The target is a (2Fe-2S)-binding protein from Pseudomonadota.

Target sequence: MTEKSFVAVAKVEDVPPGGKLVVEVNGVSVILCNTLDRVFAVRNLCSHAYETLECGRLRNGWISCPVHGARFDLETGDPINPPATMPIQTYEVRIVGDTIEVLA

Starting nanobody, numbered sequentially along the chain: EVQLVESGGGVVQPGGSLRLSCAASGFTISDYAMYWYRQAAGIERELIAYITRAGKINYVDSVKGRFTISRDNSENTMYLQMNSLRAEDTGLYYCARLRFNSGETPYPGLIYVHWGQGTLVTVSS

Predicted complex (target, then binder):
Amino acid sequence: MTEKSFVAVAKVEDVPPGGKLVVEVNGVSVILCNTLDRVFAVRNLCSHAYETLECGRLRNGWISCPVHGARFDLETGDPINPPATMPIQTYEVRIVGDTIEVLA
Amino acid sequence: EVQLVESGGGVVQPGGSLRLSCAASGFTISDYAMYWYRQAAGIERELIAYITRAGKINYVDSVKGRFTISRDNSENTMYLQMNSLRAEDTGLYYCARLRFNSGETPYPGLIYVHWGQGTLVTVSS
Repeated sequence: MTEKSFVAVAKVEDVPPGGKLVVEVNGVSVILCNTLDRVFAVRNLCSHAYETLECGRLRNGWISCPVHGARFDLETGDPINPPATMPIQTYEVRIVGDTIEVLA
Repeated sequence: EVQLVESGGGVVQPGGSLRLSCAASGFTISDYAMYWYRQAAGIERELIAYITRAGKINYVDSVKGRFTISRDNSENTMYLQMNSLRAEDTGLYYCARLRFNSGETPYPGLIYVHWGQGTLVTVSS
């Protein structure tokens, strides 16, 4: 089991309000989302349809899967509505200088 | 005090052109990444283009090839040249600058934004 560490993944200037940015963290696709004046990081994979989320809608602290419209809370990863019933992985985020780091 | 003032909006026919300006005060525009957003009725504000501190330019696909972002550091002003305008380009156009402080905040990943007041673009169909 590998000890987690913060990984530099993006510049803040590339994730402005309403922005989404897909990055790779240790071989895992992660989507960074700027909403509610914060950057969140969640696994870029819907737990229901197993589709990527970059084409989903980003609103007020949630992101939707583009296939069936399942919404996920970006702070907890929890599904908000059917058809999804399982959470998606979330990652801790920090900003150091102008760089976004993700704990993975 | 940081201020951003957009101008140059108006009414134009489809296929027409407009040039928007974002006049900045209280800071030097070349020291920051600068952004253009637009908001159509009933839709949340969307990013359309930005220019980084180093001058690298990014566009969303829906405007690429039609819109050109630029800045004039001597005038402390950013511009958006909009060509081949379409009805779906109608909306309130904002410029923005990000602000974030180094060090820890009460909330991880917190980013502040300075917004302008917006300028209205209407493309009649």

All structures and effects on binding described here were computed, not measured.

The first trial made Y35K in the binder's CDR1, where Tyr35 had hydrogen-bonded to the backbone of target Glu13 and rested against Pro16. The mutation was expected to lower affinity for the target sharply. The variant could not be placed reliably on the target, probably because a flexible, charged lysine cannot replace a ring that both covers proline and positions a hydroxyl. The starting design remained the template, the best design so far and the basis for the next trial.

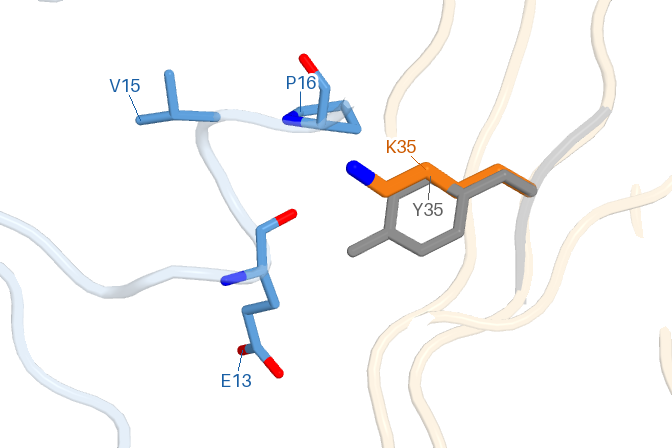
Y35K laid onto the earlier design's pose, with the old side chain gray, the new one orange, and target Glu13, Val15 and Pro16 blue. Each close-up shows one of several predicted models, with close polar atoms joined by dashes; the text counts only contacts that most of the models share.

Trial 2 made I111W in CDR3. Binder Ile111 had touched target Val12, Val39 and Ile95 and shared a backbone hydrogen bond with Asp37. With tryptophan introduced, the predicted verdict was essentially no change, and the template stayed. Trp111 reached the same hydrophobic residues, but its backbone bond was lost, along with contacts from binder Leu98, Gly109 and Val113. The larger nonpolar surface may have offset those losses.

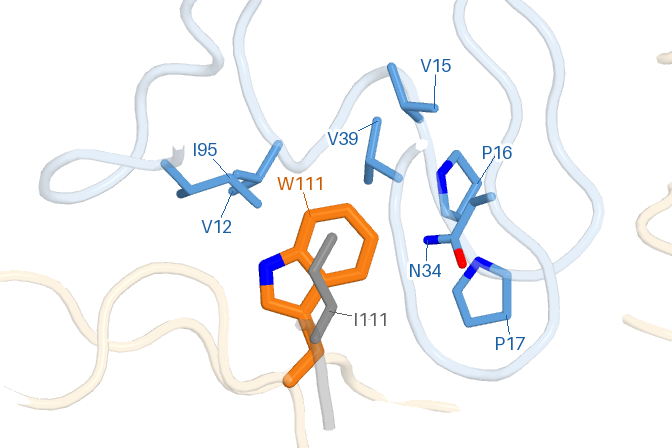
I111W among target residues including Val12, Val39 and Ile95.

Trial 3 combined L98Y and F100P in CDR3. Binder Leu98 had lain against target Val12, Pro16 and Pro17, and binder Phe100 against target Val12, Ile95 and Asp98. With this pair, predicted binding weakened greatly. No dependable binding arrangement emerged. Tyrosine may have crowded the site, or proline may have bent the loop while removing an aromatic contact, but the two effects could not be separated.

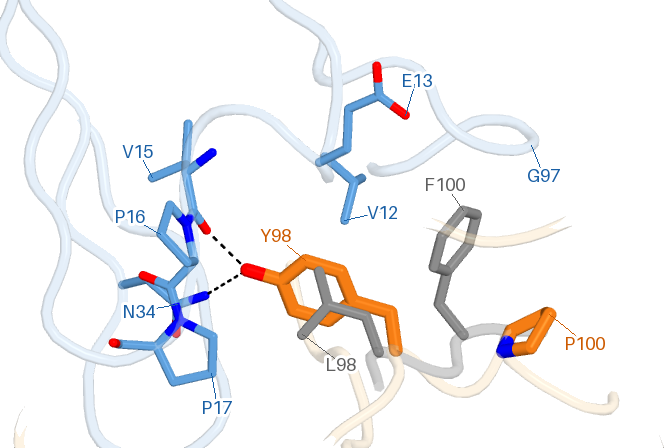
L98Y and F100P near target Val12, Pro16 and Pro17.

Trial 4 made S102P at a CDR3 position with no lasting contact with the target. In this variant, modelled binding was stronger than in the template, and the mutation was carried forward. Pro102 also stayed off the target. Elsewhere, binder Ala33 met target Glu13 and binder Pro106 met target Ile95, while binder Leu98, Phe100 and Gly109 each lost a contact. Proline restricts the backbone, so it may have steadied a useful loop shape.

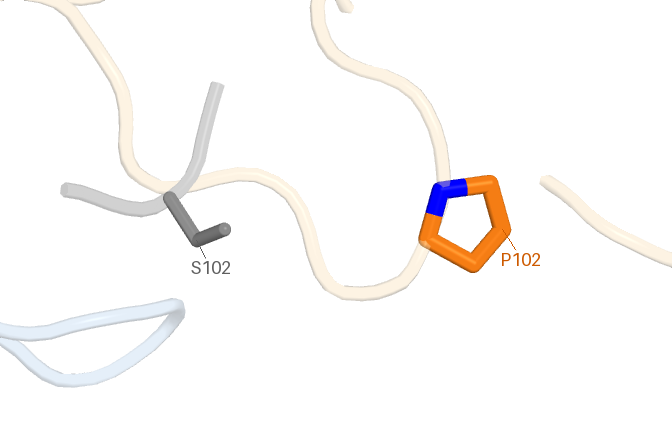
S102P, with the old binder laid onto the new pose and no target residue near enough to draw.

Trial 5 made A33R in CDR1, replacing the alanine that now touched target Glu13. The mutation was expected to lower affinity. Arg33 hydrogen-bonded to the backbone of Glu13 and formed a salt bridge with target Asp14, but the binder shifted, and its Leu47, Tyr50 and Thr52 lost contacts with target Pro16, Asp14 and Glu13, respectively. Despite the matching charge and some gains elsewhere, making room for arginine apparently cost more than it returned.

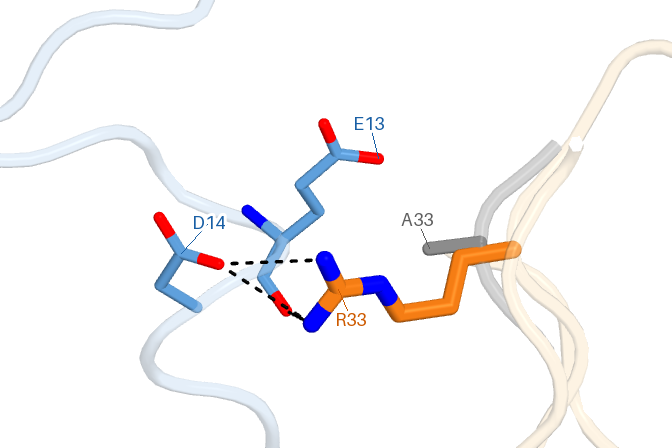
A33R beside target Glu13 and Asp14.

Trial 6 made L98I in CDR3, where the template's leucine touched target Val12 and Glu13. The computed verdict for binding was impairment. Ile98 met target Pro17 instead, and the binder moved. Its Tyr107 reached target Arg38, but its Pro106 and Ile111 left target Ile95, and the backbone bond to target Asp37 broke. Since the two side chains are equal in size, branching closer to the backbone was the likely problem.

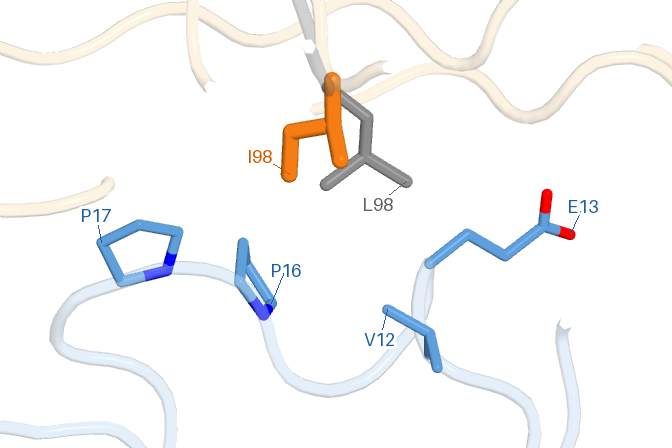
L98I with target Val12, Glu13, Pro16 and Pro17.

Trial 7 paired Y35I in CDR1 with R53F in CDR2. Binder Tyr35 had engaged target Glu13 and Pro16, while binder Arg53 had formed salt bridges with target Glu13 and Asp98. With both mutations, modelled binding weakened severely. No trustworthy complex was obtained. Neither nonpolar replacement could supply the original hydrogen bond or charge pairing, which plausibly mattered on this acidic surface, though either could have been responsible.

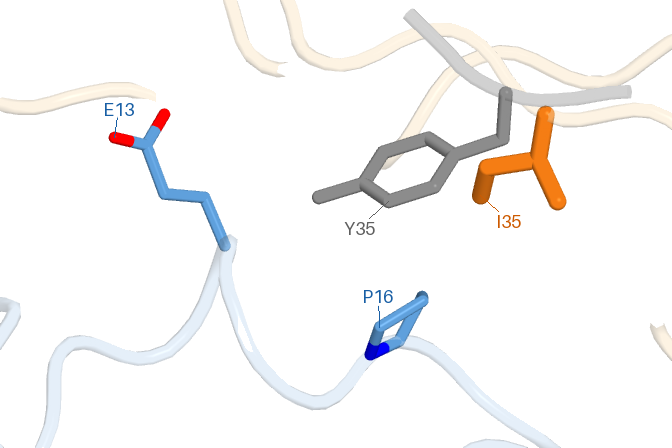
Y35I next to target Glu13 and Pro16.

Trial 8 made Y35W and R53K, again replacing the tyrosine on target Glu13 and Pro16 and the arginine between target Glu13 and Asp98. In this variant, the predicted bond with the target was far weaker than in the template. Its position on the target was uncertain, although an aromatic ring and a positive charge were retained. The exact geometry of the tyrosine, the arginine or both seemed to matter.

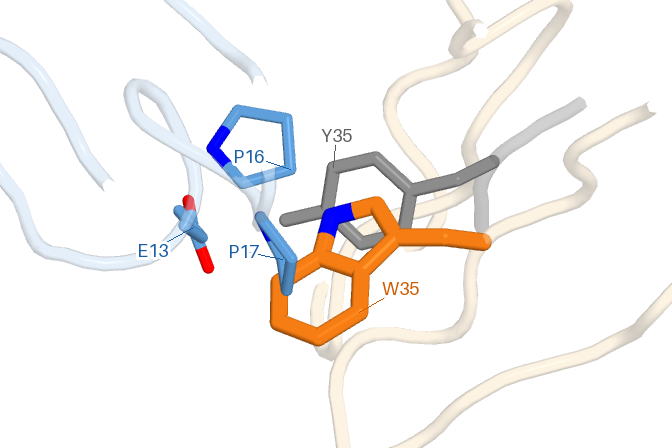
Y35W with target Glu13, Pro16 and Pro17.

Trial 9 made A33H at the CDR1 alanine lying against target Glu13. Histidine was expected to reduce affinity greatly. There was no reliable complex from which to read new contacts. Taken with the arginine result, this suggested that binder position 33 had little room for a large side chain.

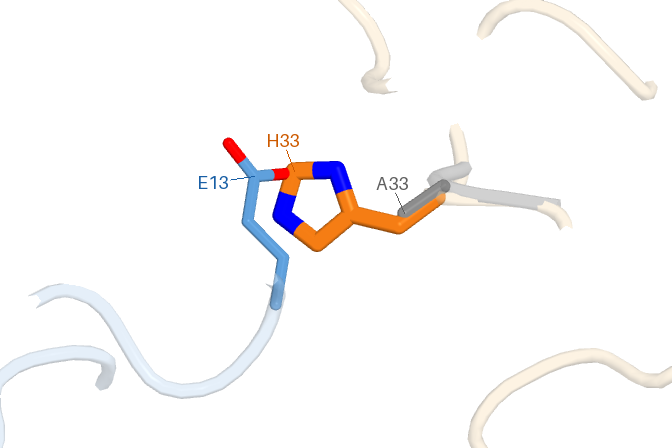
A33H laid onto the earlier design's pose, beside target Glu13.

Trial 10 made Y112N in CDR3, where the tyrosine had leaned on target Asp37. The predicted verdict was improvement, and the variant became the template. Asn112 kept that contact, and neighbouring binder Ile111 gained a hydrogen bond from its backbone to target Asn34, while binder Ala33 left target Glu13. A smaller, neutral polar residue may have let this stretch of the loop settle more closely.

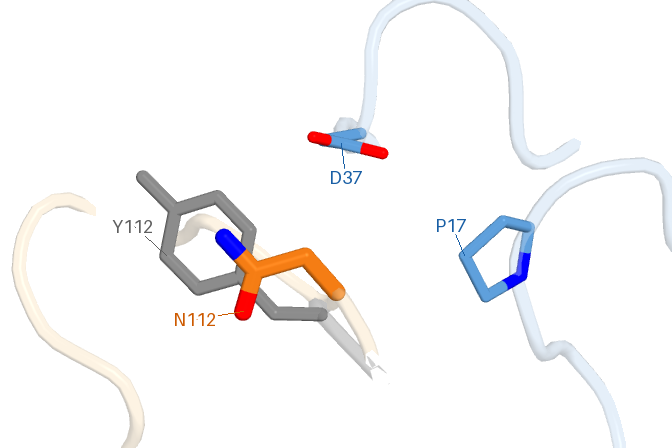
Y112N with target Pro17 and Asp37.

Trial 11 combined P108E and I111V in CDR3. Binder Pro108 had made no consistent contact, whereas Ile111 had touched target Val12, Val39 and Ile95 and bonded through its backbone to Asn34 and Asp37. With the pair, predicted binding improved, and both mutations joined the template. The Glu108 backbone hydrogen-bonded to target Arg38. Val111 kept both backbone bonds but, of the hydrophobic trio, touched only Val39, and binder Ala33 returned to target Glu13. Replacing proline may have freed the backbone to meet Arg38, although this trial alone could not assign credit.

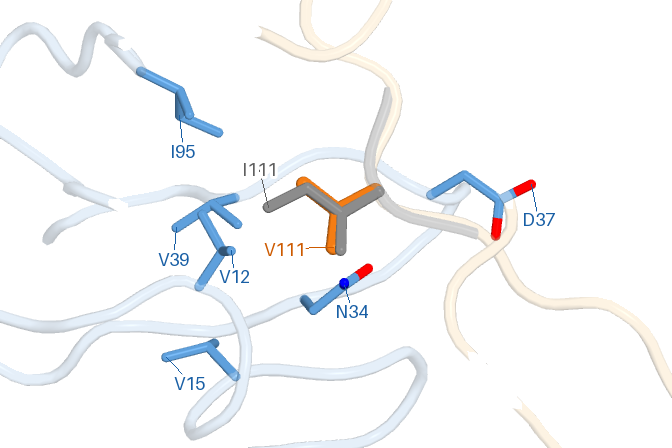
I111V among target Val12, Asn34, Asp37, Val39 and Ile95.

Trial 12 made Y50N in CDR2, where the tyrosine had both touched and hydrogen-bonded to target Asp14. In this variant, computed binding was much weaker than in the template. The binder found no convincing placement. Asparagine can form hydrogen bonds, but it was probably too short to reach Asp14 and lacked the ring's packing surface.

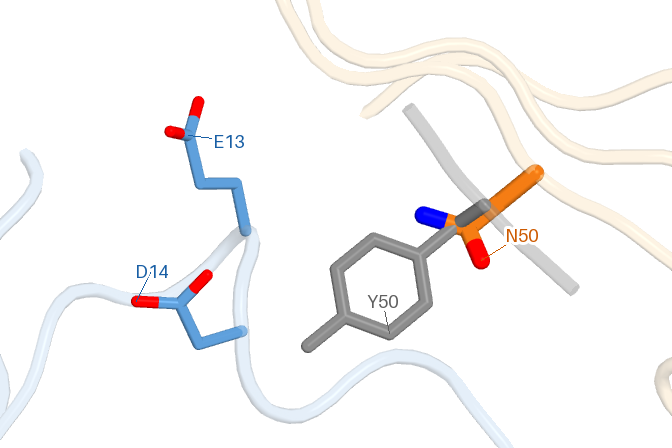
Y50N near target Glu13 and Asp14.

Trial 13 made G103K and T105L in CDR3. Binder Gly103 had only grazed target Gly97 and Asp98, and binder Thr105 had hydrogen-bonded to the Gly97 backbone. The mutations were expected to leave affinity about intact and were not kept. Neither new residue held a contact, and binder Ala33 and Pro106 lost theirs. Binder Phe100, however, now lay against target Gly97 and Asp98, which may have compensated.

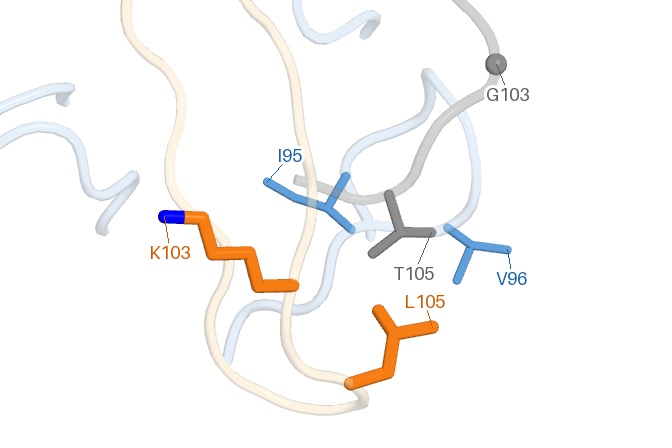
G103K and T105L near target Ile95 and Val96, with the old binder laid onto the new pose.

Trial 14 made L98T and N112D in CDR3, where the leucine had touched target Glu13 and the asparagine target Asp37. With these introduced, the modelled verdict was severe impairment. Thr98 had no stable partner, and Asp112 placed a negative charge near Asp37. Charge repulsion, lost packing or both probably outweighed the new links from binder Glu44 to target Asn60 and from binder Arg53 to target Glu13.

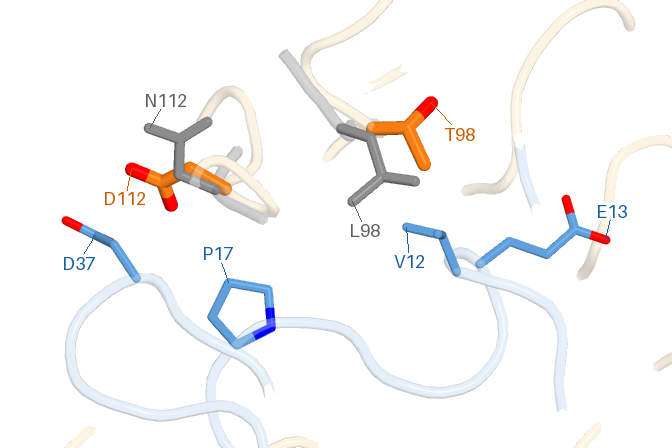
L98T and N112D with target Val12, Glu13, Pro17 and Asp37.

Trial 15 paired G103Y with L110R in CDR3. The glycine had skimmed target Gly97 and Asp98, and the leucine had rested on target Asp37 and Arg38. With this pair, predicted binding fell steeply. Tyr103 found no regular partner, and Arg110 only brushed the target. Hydrogen bonds to target Gly97 and Asn34 disappeared, although other contacts formed. Exchanging leucine for a positive charge beside target Arg38 was a plausible cause, but the tyrosine could not be cleared.

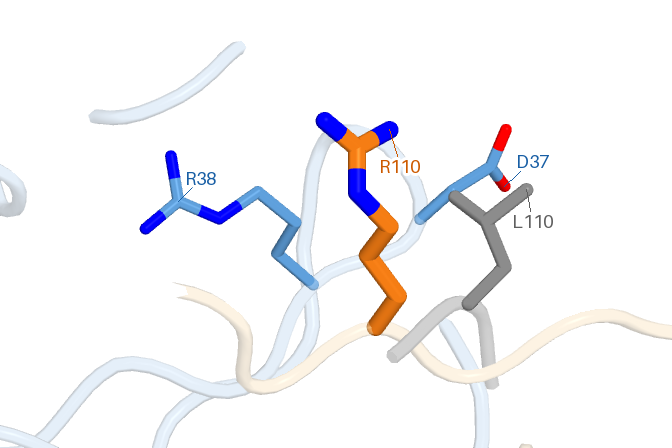
L110R beside target Asp37 and Arg38.

Trial 16 made G109Y at a CDR3 glycine in faint contact with target Asp37, Arg38 and Ile95. In this variant, modelled binding was about as strong as in the template, so glycine stayed. Tyr109 lay against target Arg94 and Ile95, while binder Leu110 lost touch with target Asp37. There seemed to be room for a ring, with the gain and loss roughly cancelling.

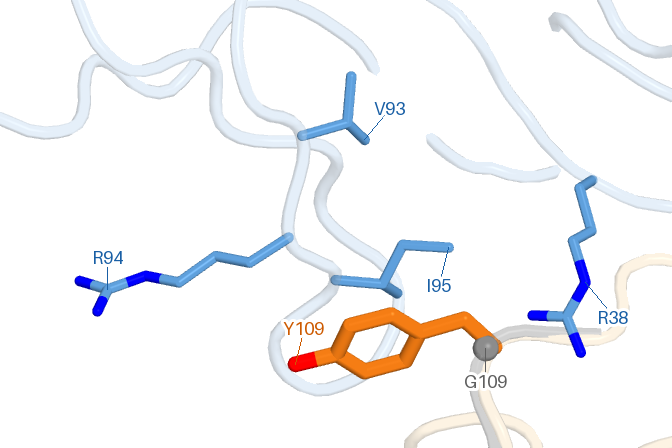
G109Y with target Arg38, Val93, Arg94 and Ile95.

Trial 17 combined T52N in CDR2 with F100P in CDR3. The threonine had touched target Glu13 and the phenylalanine target Val12. Together, the mutations were expected to lower affinity drastically. No credible complex remained to explain why. Both variants containing F100P had fared very poorly, which cast suspicion on the proline, but it was never tested alone.

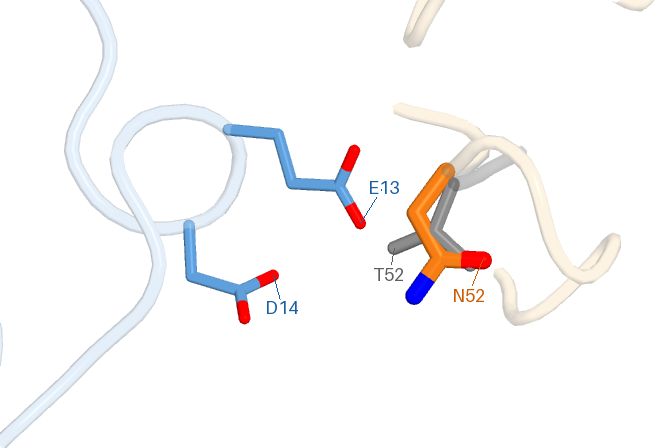
T52N next to target Glu13 and Asp14.

Trial 18 made V111I, restoring the original CDR3 residue where valine had touched target Val39 and bonded through its backbone to Asn34 and Asp37. The predicted verdict was no appreciable change, and valine stayed. Ile111 kept both bonds and touched target Val12 and Ile95 instead of Val39, while binder Ala33 lost its contact. The near equivalence of these side chains pointed to P108E as the likely source of the gain in trial 11.

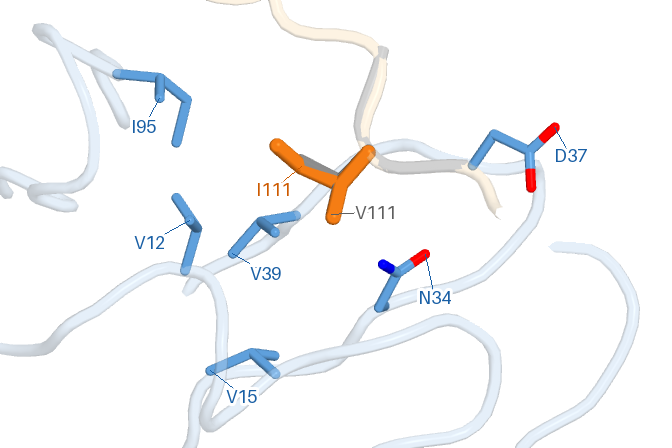
V111I among target Val12, Asn34, Asp37, Val39 and Ile95.

The best design carried S102P, P108E, I111V and Y112N. It was predicted to bind far better than the starting nanobody, with a confidently modelled interface.

Final sequence: EVQLVESGGGVVQPGGSLRLSCAASGFTISDYAMYWYRQAAGIERELIAYITRAGKINYVDSVKGRFTISRDNSENTMYLQMNSLRAEDTGLYYCARLRFNPGETPYEGLVNVHWGQGTLVTVSS

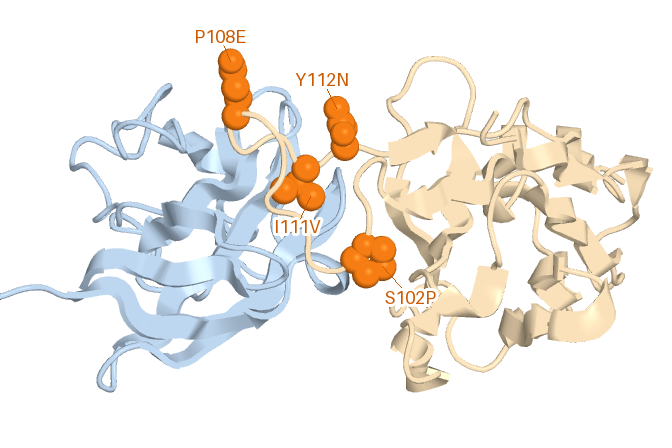
The whole final complex, with the target pale blue, the binder pale orange and the side chains changed from the start as orange spheres.

Overall, the predictions favored keeping the binder's grip on the target stretch from Val12 to Pro17. That meant tyrosines at binder positions 35 and 50, each supplying packing and a hydrogen bond, a small residue at 33, and leucine at 98. Binder Thr52, Arg53 and Phe100 also seemed worth retaining, although they were changed only in pairs. Binder Tyr37, Leu47 and Val113 covered target Pro16 and Pro17 and went untested.

The predicted gains all came in CDR3, from proline at 102, neutral asparagine at 112 and probably glutamate at 108. Binder positions 108 and 111 met target Arg38, Asn34 and Asp37 through backbone hydrogen bonds, and 111 accepted hydrophobic side chains of quite different sizes. The predictions argued against bulk at binder position 33 and against replacing Tyr35 or Tyr50. Less certainly, they disfavored proline at 100, a positive charge at 110 beside target Arg38, and a negative charge at 112 beside target Asp37.